Interviewer: The target is the lasso peptide biosynthesis B2 protein from Sphingomicrobium, possibly one domain of it.

Target sequence: MRRPPFSVYLEACMALAMARMALLARPSKTHFSASVGGAPASEEQVALIHRTLTAASRRLPFRTLCYEQALAARTMLARRRLSSRLHFGTGKTDGDLTAHVWLTSGERIVVGADEAARHIELARSPEPEA

Starting minibinder: GEEEEFLESLAEGMAKVIVSLIPDEKEQERQAKKLAKKFIKEIPPLGDSPKEQKKVIKKFVKAVRKVAKKKKEQ

Backbone model:
Amino acid sequence: MRRPPFSVYLEACMALAMARMALLARPSKTHFSASVGGAPASEEQVALIHRTLTAASRRLPFRTLCYEQALAARTMLARRRLSSRLHFGTGKTDGDLTAHVWLTSGERIVVGADEAARHIELARSPEPEA
Amino acid sequence: GEEEEFLESLAEGMAKVIVSLIPDEKEQERQAKKLAKKFIKEIPPLGDSPKEQKKVIKKFVKAVRKVAKKKKEQ
Repeated sequence: MRRPPFSVYLEACMALAMARMALLARPSKTHFSASVGGAPASEEQVALIHRTLTAASRRLPFRTLCYEQALAARTMLARRRLSSRLHFGTGKTDGDLTAHVWLTSGERIVVGADEAARHIELARSPEPEA
Repeated sequence: GEEEEFLESLAEGMAKVIVSLIPDEKEQERQAKKLAKKFIKEIPPLGDSPKEQKKVIKKFVKAVRKVAKKKKEQ
């Protein structure tokens, strides 16, 4: 497993903590529907952000929700002026429908890729204006 | 505004999937309530109070009833 640069790792930890705090500070009427404008992230930027958030989430003293990881990824992308969209879907596990959230930049899935492949998309955040 | 339009879009998408998969109307509504609760759990701001949670559940059930009614009219 390749370690992310320390500064990016700290950024990811802070983004996850801020996502947790934003959820605790409720309510936010735009958090789950908002898109971020910008250029689509490159394959390398996606890999870095995904790898870094994975590493950071394992080291934090609290469990992170799929939604929190998506919000953290959105923050890291936004700081780099890179686009993102939230996606919401359902799938089947043990006879029951499940709920999942994932985040894209352009056509690339940044977080939640494994679950996205097993889910039918129900909604996505709107395309950001230029 | 945007939050209400998003919630309606999500509920409509869910309703189409549920009605296509489940023939029994009572089971459709039961699954709609269960899925609404799962989204509330996965997306806390979606239902950050009992009042908002009830609103989300009602929208999901209402969407299922609407889609099921349209299917019967065809």

All structures and binding effects here are computed predictions, not measurements.

The first design is M14I/L46Y. The binder's M14 grazes target L122, and its loop residue L46 rests on target F32. Keep or toss, on predicted binding?

Designer: Toss; predicted binding worsens sharply, with no reliable bound arrangement. Tyrosine may be too bulky beside target F32, but isoleucine, less comfortable in a helix than methionine, could also be responsible.

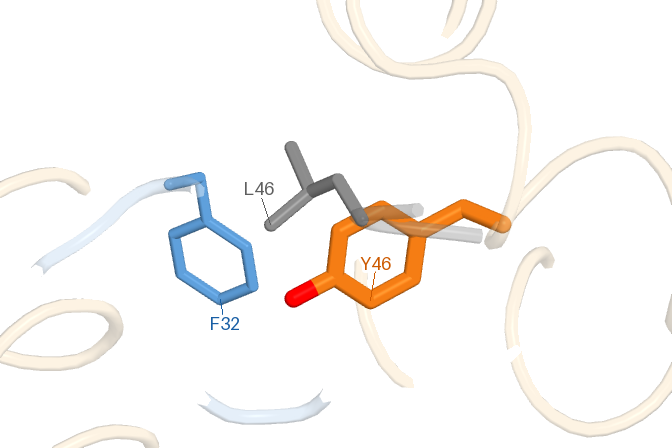
L46Y near target F32, overlaid on the parent's pose, with the old side chain gray, the new one orange and the target blue. Dashes in these pictures mark polar contacts in a single prediction; the discussion ignores those that don't recur across predictions.

Interviewer: In Q31F/D48N, Q31 in the binder's second helix skims target D96 and L97, while D48 in its loop meets target R26. An expected upgrade or downgrade?

Designer: A predicted downgrade. F31 lies against target L97 and N48 shifts to target P27, but binder K34 loses its salt bridge to target D96, and binder I18 and L35 lose hydrophobic contacts. Those losses probably outweigh the new packing.

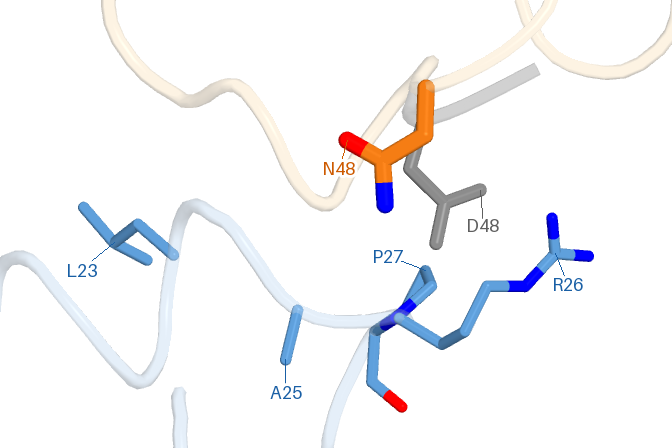
D48N with target L23, A25, R26 and P27.

Interviewer: E3, in the binder's first helix, touches target K29 and F32, which L46 also meets. Classify E3Q/L46A by its predicted effect on affinity.

Designer: Strongly affinity-reducing in the model, which cannot place it convincingly. Glutamine removes a negative charge near a lysine, and alanine leaves less to cover target F32; either could matter.

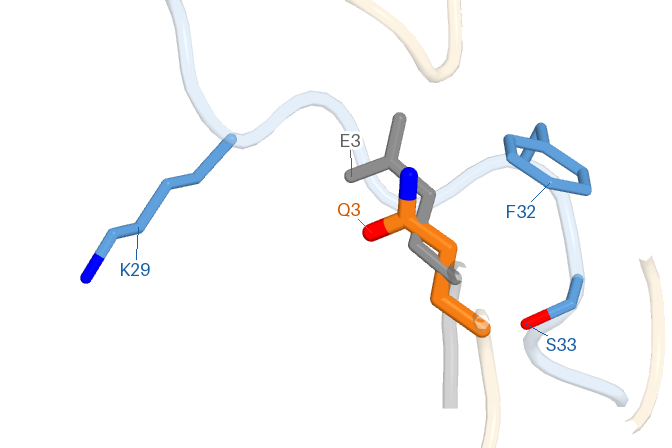
E3Q with target K29, F32 and S33.

Interviewer: Binder K34 forms a salt bridge with target D96, and L46 leans on target F32. Could K34H/L46E weaken the modelled interaction?

Designer: Yes, it likely weakens it greatly, and no dependable complex emerges. Mostly neutral histidine is a poor salt-bridge partner, and glutamate would put a charge against an aromatic ring.

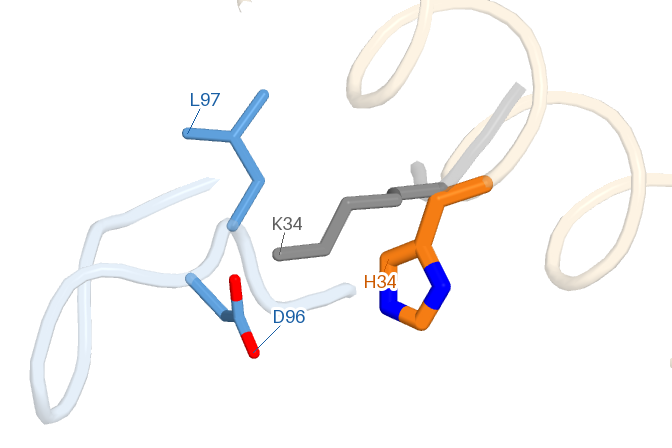
K34H with target D96 and L97.

Interviewer: Next is F6Y/E42H. Binder F6 nestles among target F32, S33, F88 and A123; E42, ending the second helix, brushes target L65, C66, Y67 and A99. A predicted gain or loss?

Designer: Seemingly a large loss, with the binder's position left uncertain. Histidine may suit that largely nonpolar patch poorly, or tyrosine's hydroxyl may be awkward to accommodate.

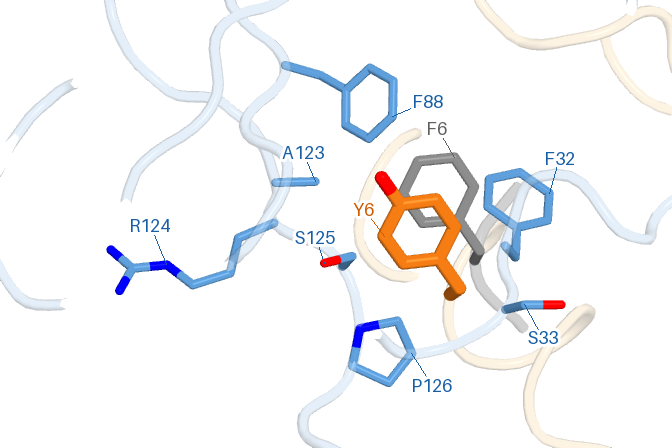
F6Y among target F32, S33, F88 and A123 through P126.

Interviewer: Binder I18 and L35 both contact target L97, and L35 also reaches target A99. Do the predictions keep or toss I18M/L35F?

Designer: Toss; expected binding is much worse, with no trustworthy docking. Both replacements remain hydrophobic, so I suspect shape matters around target L97.

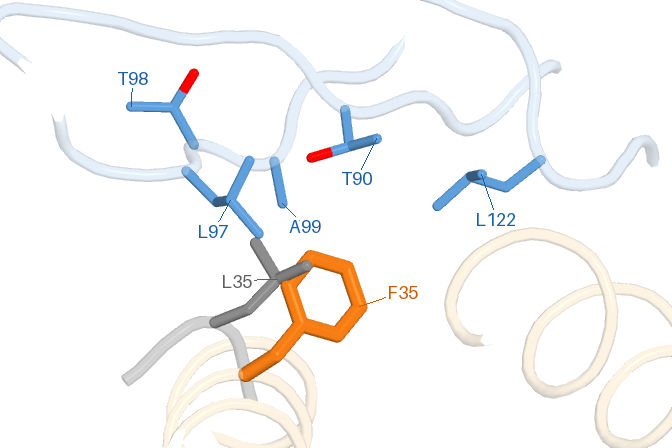
L35F with target T90, L97, A99 and L122.

Interviewer: What about E3D/E42I? Binder E3 lies against target K29 and F32, and E42 only skirts the patch around target C66. Upgrade or downgrade in the model?

Designer: A predicted upgrade, so it becomes the parent sequence. D3 stays on target F32 and hydrogen-bonds to target S33, while I42 settles against target C66, A99 and H100. Binder F39 also gains target F88. The shorter acid seems well placed for the serine, and isoleucine offers nonpolar packing that glutamate lacked, though I cannot divide the credit.

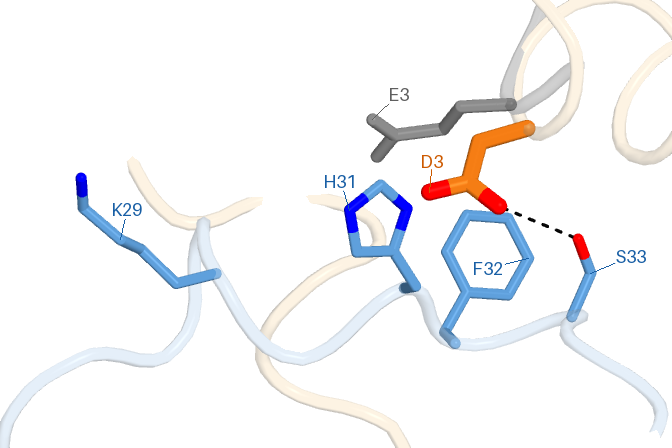
E3D with target K29, H31, F32 and S33.

Interviewer: Binder I18 touches target L97, F39 sits on target F88, A99 and L122, and I42 covers target C66, A99 and H100. How does the model classify I18M/F39R/I42L?

Designer: As heavily affinity-reducing, without a credible binding mode. Arginine's charge in a hydrophobic site is the obvious suspect, although I18M has now appeared in two poor designs.

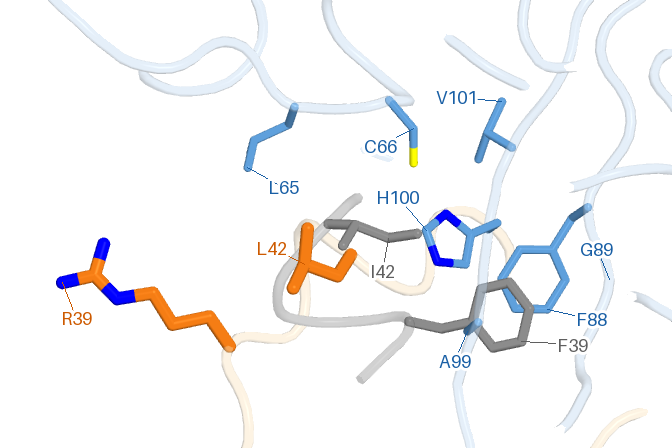
I42L and F39R with target C66, F88, A99, H100 and V101.

Interviewer: Along the binder's first helix, D3 bonds to target S33, F6 contacts target F32, F88 and their neighbours, and L10 meets target L122 and A123. Could D3Y/F6N/L10V weaken predicted binding?

Designer: Yes, probably severely; the model finds no settled placement. Giving up the aspartate and shrinking two hydrophobic side chains plausibly undoes this helix's grip.

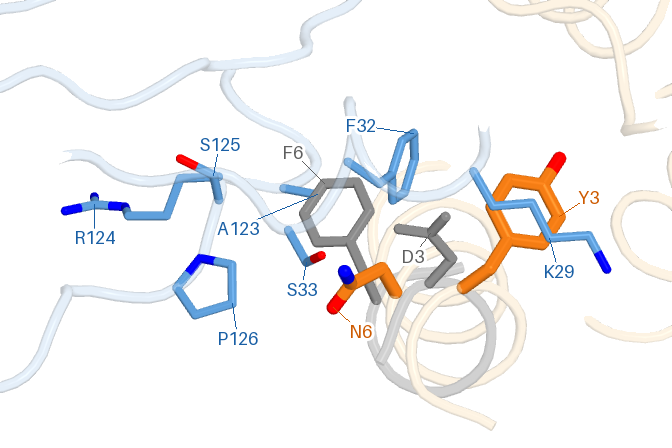
F6N and D3Y with target F32, S33 and A123 through P126.

Interviewer: F6W/F39L changes two binder rings that share target F88. F6 also reaches target R124 and S125, and F39 target A99 and L122. A computed gain or loss?

Designer: Seemingly a heavy loss. W6 retains much of the old site but loses target R124 and S125, and L39 holds only target A99. Leucine looks too small to span its site, and the larger ring apparently does not compensate.

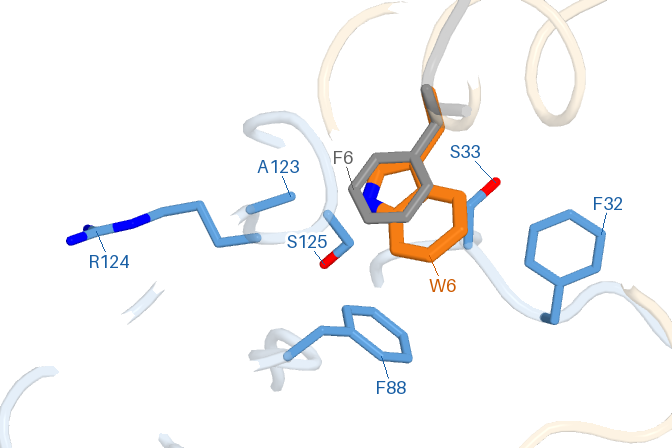
F6W with target F32, S33, F88 and A123 through S125.

Interviewer: Binder I42 rests on target C66, A99 and H100, and D48 now lies against target P27. Keep or toss I42Q/D48G, going by the predictions?

Designer: Toss; predicted binding worsens. Q42 makes only glancing contacts, as glutamate did, and G48 hardly reaches target P27. That suggests position 42 wants a nonpolar side chain, though glycine may also loosen the loop.

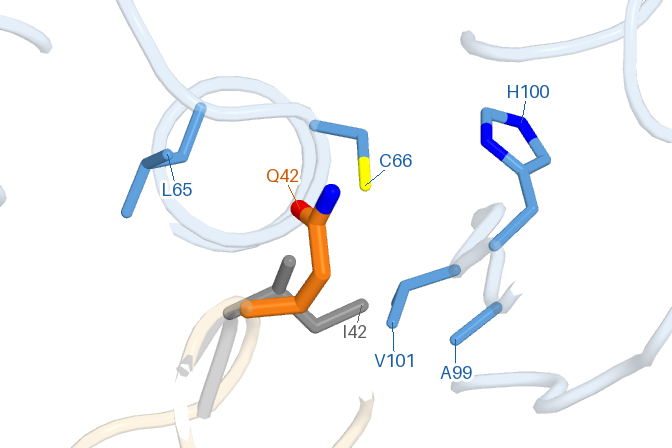
I42Q with target L65, C66, A99, H100 and V101.

Interviewer: In D3M/F6Y/P44D, binder D3 bonds to target S33, F6 sits by target F32 and F88, and loop residue P44 grazes target L23 and P27. An expected upgrade or downgrade?

Designer: A steep predicted downgrade, with no well-defined complex. Methionine cannot replace aspartate's hydrogen bonding, and removing proline may relax the loop, but no single cause stands out.

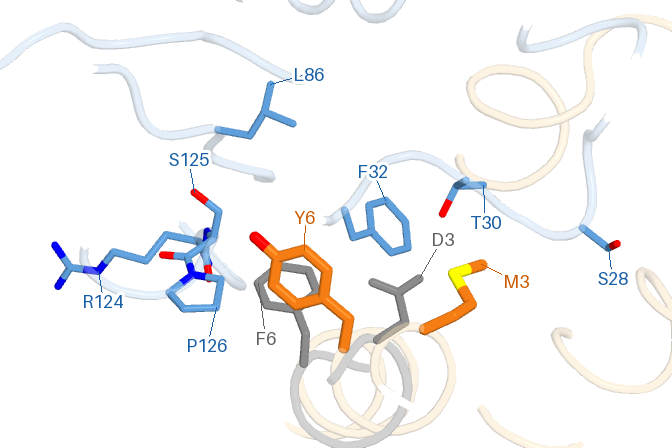
F6Y and D3M with target S28, T30, F32, L86 and S125.

Interviewer: Binder E2 skims target S33 and P126, while L21 in the first helix and K72 in the third have no lasting target contact. Classify E2K/L21W/K72A by predicted affinity.

Designer: Affinity-enhancing in the model, and the new parent sequence. K2 forms a salt bridge with target E129, W21 reaches target K92, L97 and I120, and A72 stays off the interface. Binder D3 and D48 gain bonds to the backbone of target F32 and S28, respectively, though V17 loses target I120. Tryptophan probably covers surface leucine could not reach, but its contribution is not isolated.

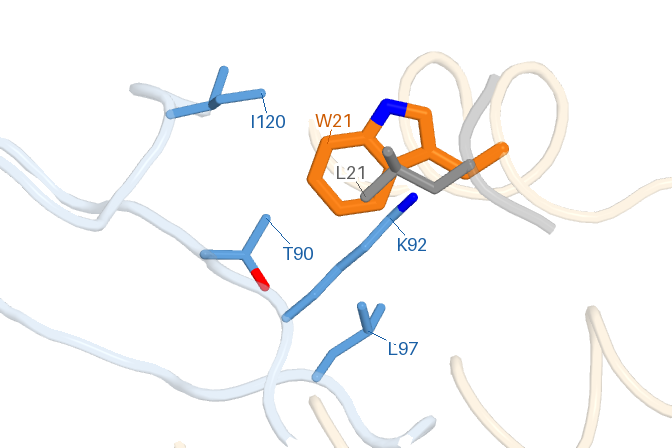
L21W with target T90, K92, L97 and I120.

Interviewer: Binder D3 now bonds to target F32 and S33, F6 fills the adjoining site, and M14 brushes target L122. Could D3E/F6E/M14F weaken the computed interaction?

Designer: Yes, it likely weakens it drastically, leaving no reliable fit. The starting design tolerated E3, so I would first suspect the charge replacing F6, or crowding from F14.

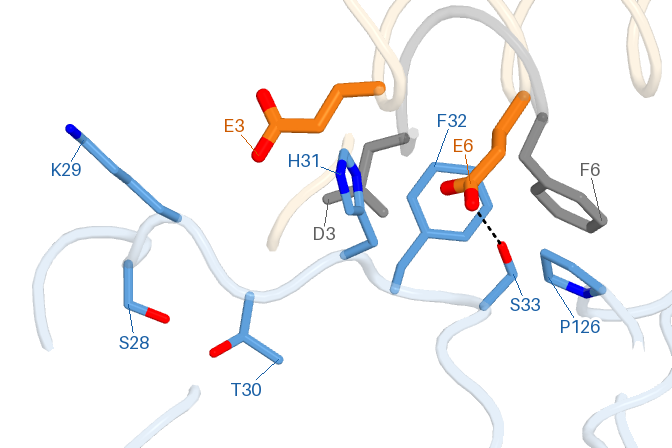
F6E and D3E with target S28 through S33 and P126.

Interviewer: Would you call D3I/I18W a predicted gain or loss? Binder D3 holds target H31, F32 and S33, and I18 touches target L97.

Designer: Seemingly a major loss. I3 keeps only target F32, without the hydrogen bonds, and W18 still meets just target L97. Binder Q31 also loses a hydrogen bond to target D96. Extra hydrophobic bulk appears a poor trade for those polar links.

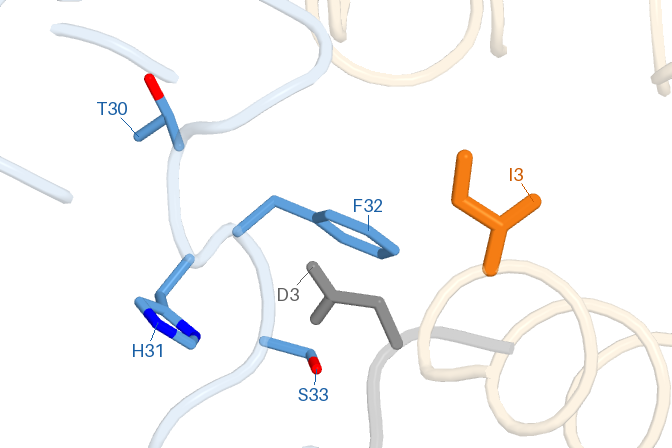
D3I with target T30, H31, F32 and S33.

Interviewer: In the binder's loop, I43 contacts target F32, Y67, F88 and V101, and L46 contacts target F32. Does the model keep or toss I43V/L46M?

Designer: Keep; predicted binding improves, making this the parent sequence. V43 gives up target V101, but M46 reaches target F88 as well as F32, and binder L10 gains target F88 too. Perhaps the smaller valine makes room for flexible methionine. Its nonpolar chain may fit where tyrosine, alanine and glutamate did not, though each came with another mutation.

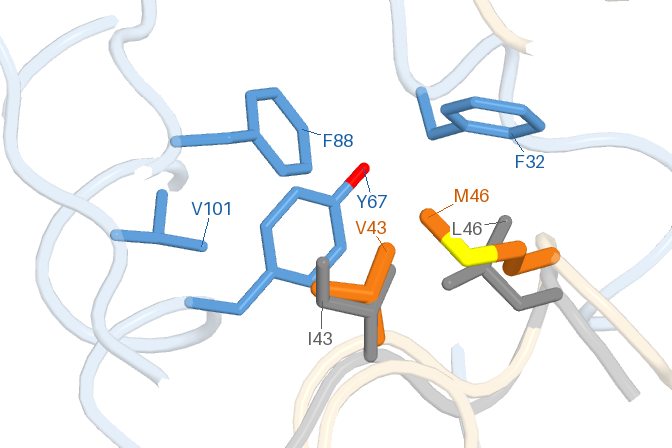
I43V and L46M with target F32, Y67, F88 and V101.

Interviewer: Binder F6 lies between target F32, F88 and the A123 to S125 stretch, and D48 bonds to the side chain and backbone of target S28. Is F6Y/D48A an expected upgrade or downgrade?

Designer: A predicted downgrade. Y6 keeps its packing and adds hydrogen bonds to the backbone of target L86 and S125, so tyrosine can fit. A48 still touches target P27 and S28 but loses the hydrogen bonds, and binder W21 slips off target T90. The lost loop anchor may explain it, although every F6Y design has fared worse.

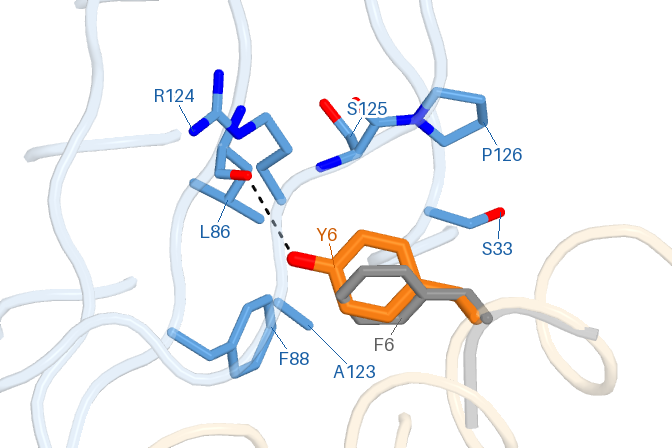
F6Y with target S33, L86, F88 and A123 through P126.

Interviewer: Binder L10 meets target F88, L122 and A123, and D48 holds target P27 and S28. How would you classify L10V/D48N for predicted affinity?

Designer: Markedly affinity-reducing, by prediction. V10 loses target L122, while N48 lets go of target S28 and only grazes P27. Binder D3 also loses its bond to the backbone of target S33. Valine seems too short, and neutral asparagine apparently cannot stand in for aspartate.

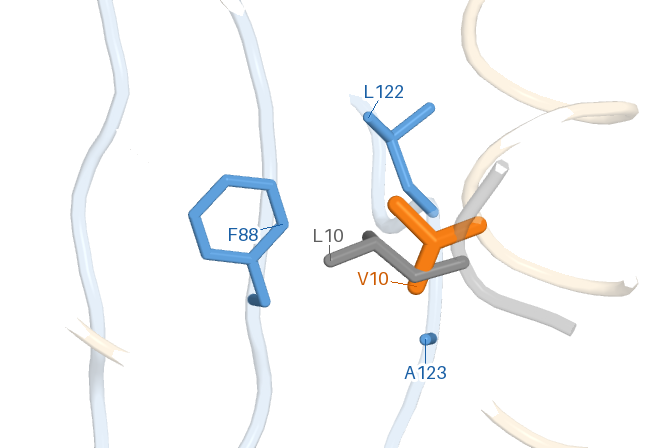
L10V with target F88, L122 and A123.

Interviewer: Which design is best overall, and what does this target want?

Designer: The best carries E2K/E3D/L21W/E42I/I43V/L46M/K72A. Its predicted binding is far better than the start's, with a confidently modelled interface.

Final sequence: GKDEEFLESLAEGMAKVIVSWIPDEKEQERQAKKLAKKFIKIVPPMGDSPKEQKKVIKKFVKAVRKVAKKKAEQ

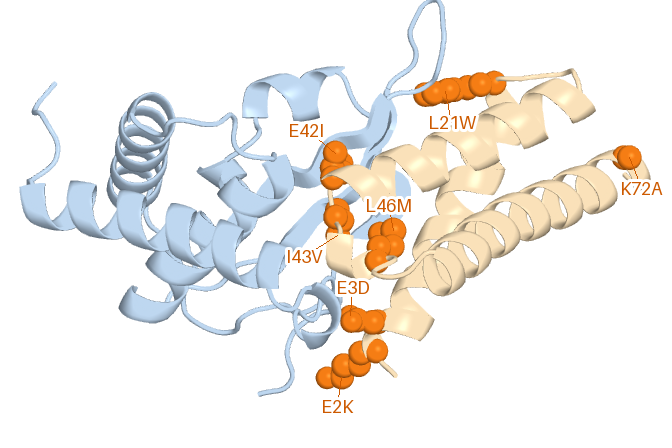
The final complex, with the target pale blue, the binder pale orange and side chains that differ from the start as orange spheres.

Designer: The predictions favor a hydrophobic centre over target F32, Y67, F88, A99 and L122, supplied by binder F6, L10, F39, V43, P45 and M46, with I42 extending it to target C66. Around target L97, they favor aliphatic I18 and L35 and the broad ring of W21. At the edges, they favor short acids at binder positions 3 and 48, bonding to target S33 and S28, and lysine at 34 opposite target D96.

Since mutations always came in groups, individual preferences remain inferences. Still, the predictions argue against putting charge in the centre, shrinking L10 or F39, adding rings at 18 or 35, and replacing F6 or either aspartate.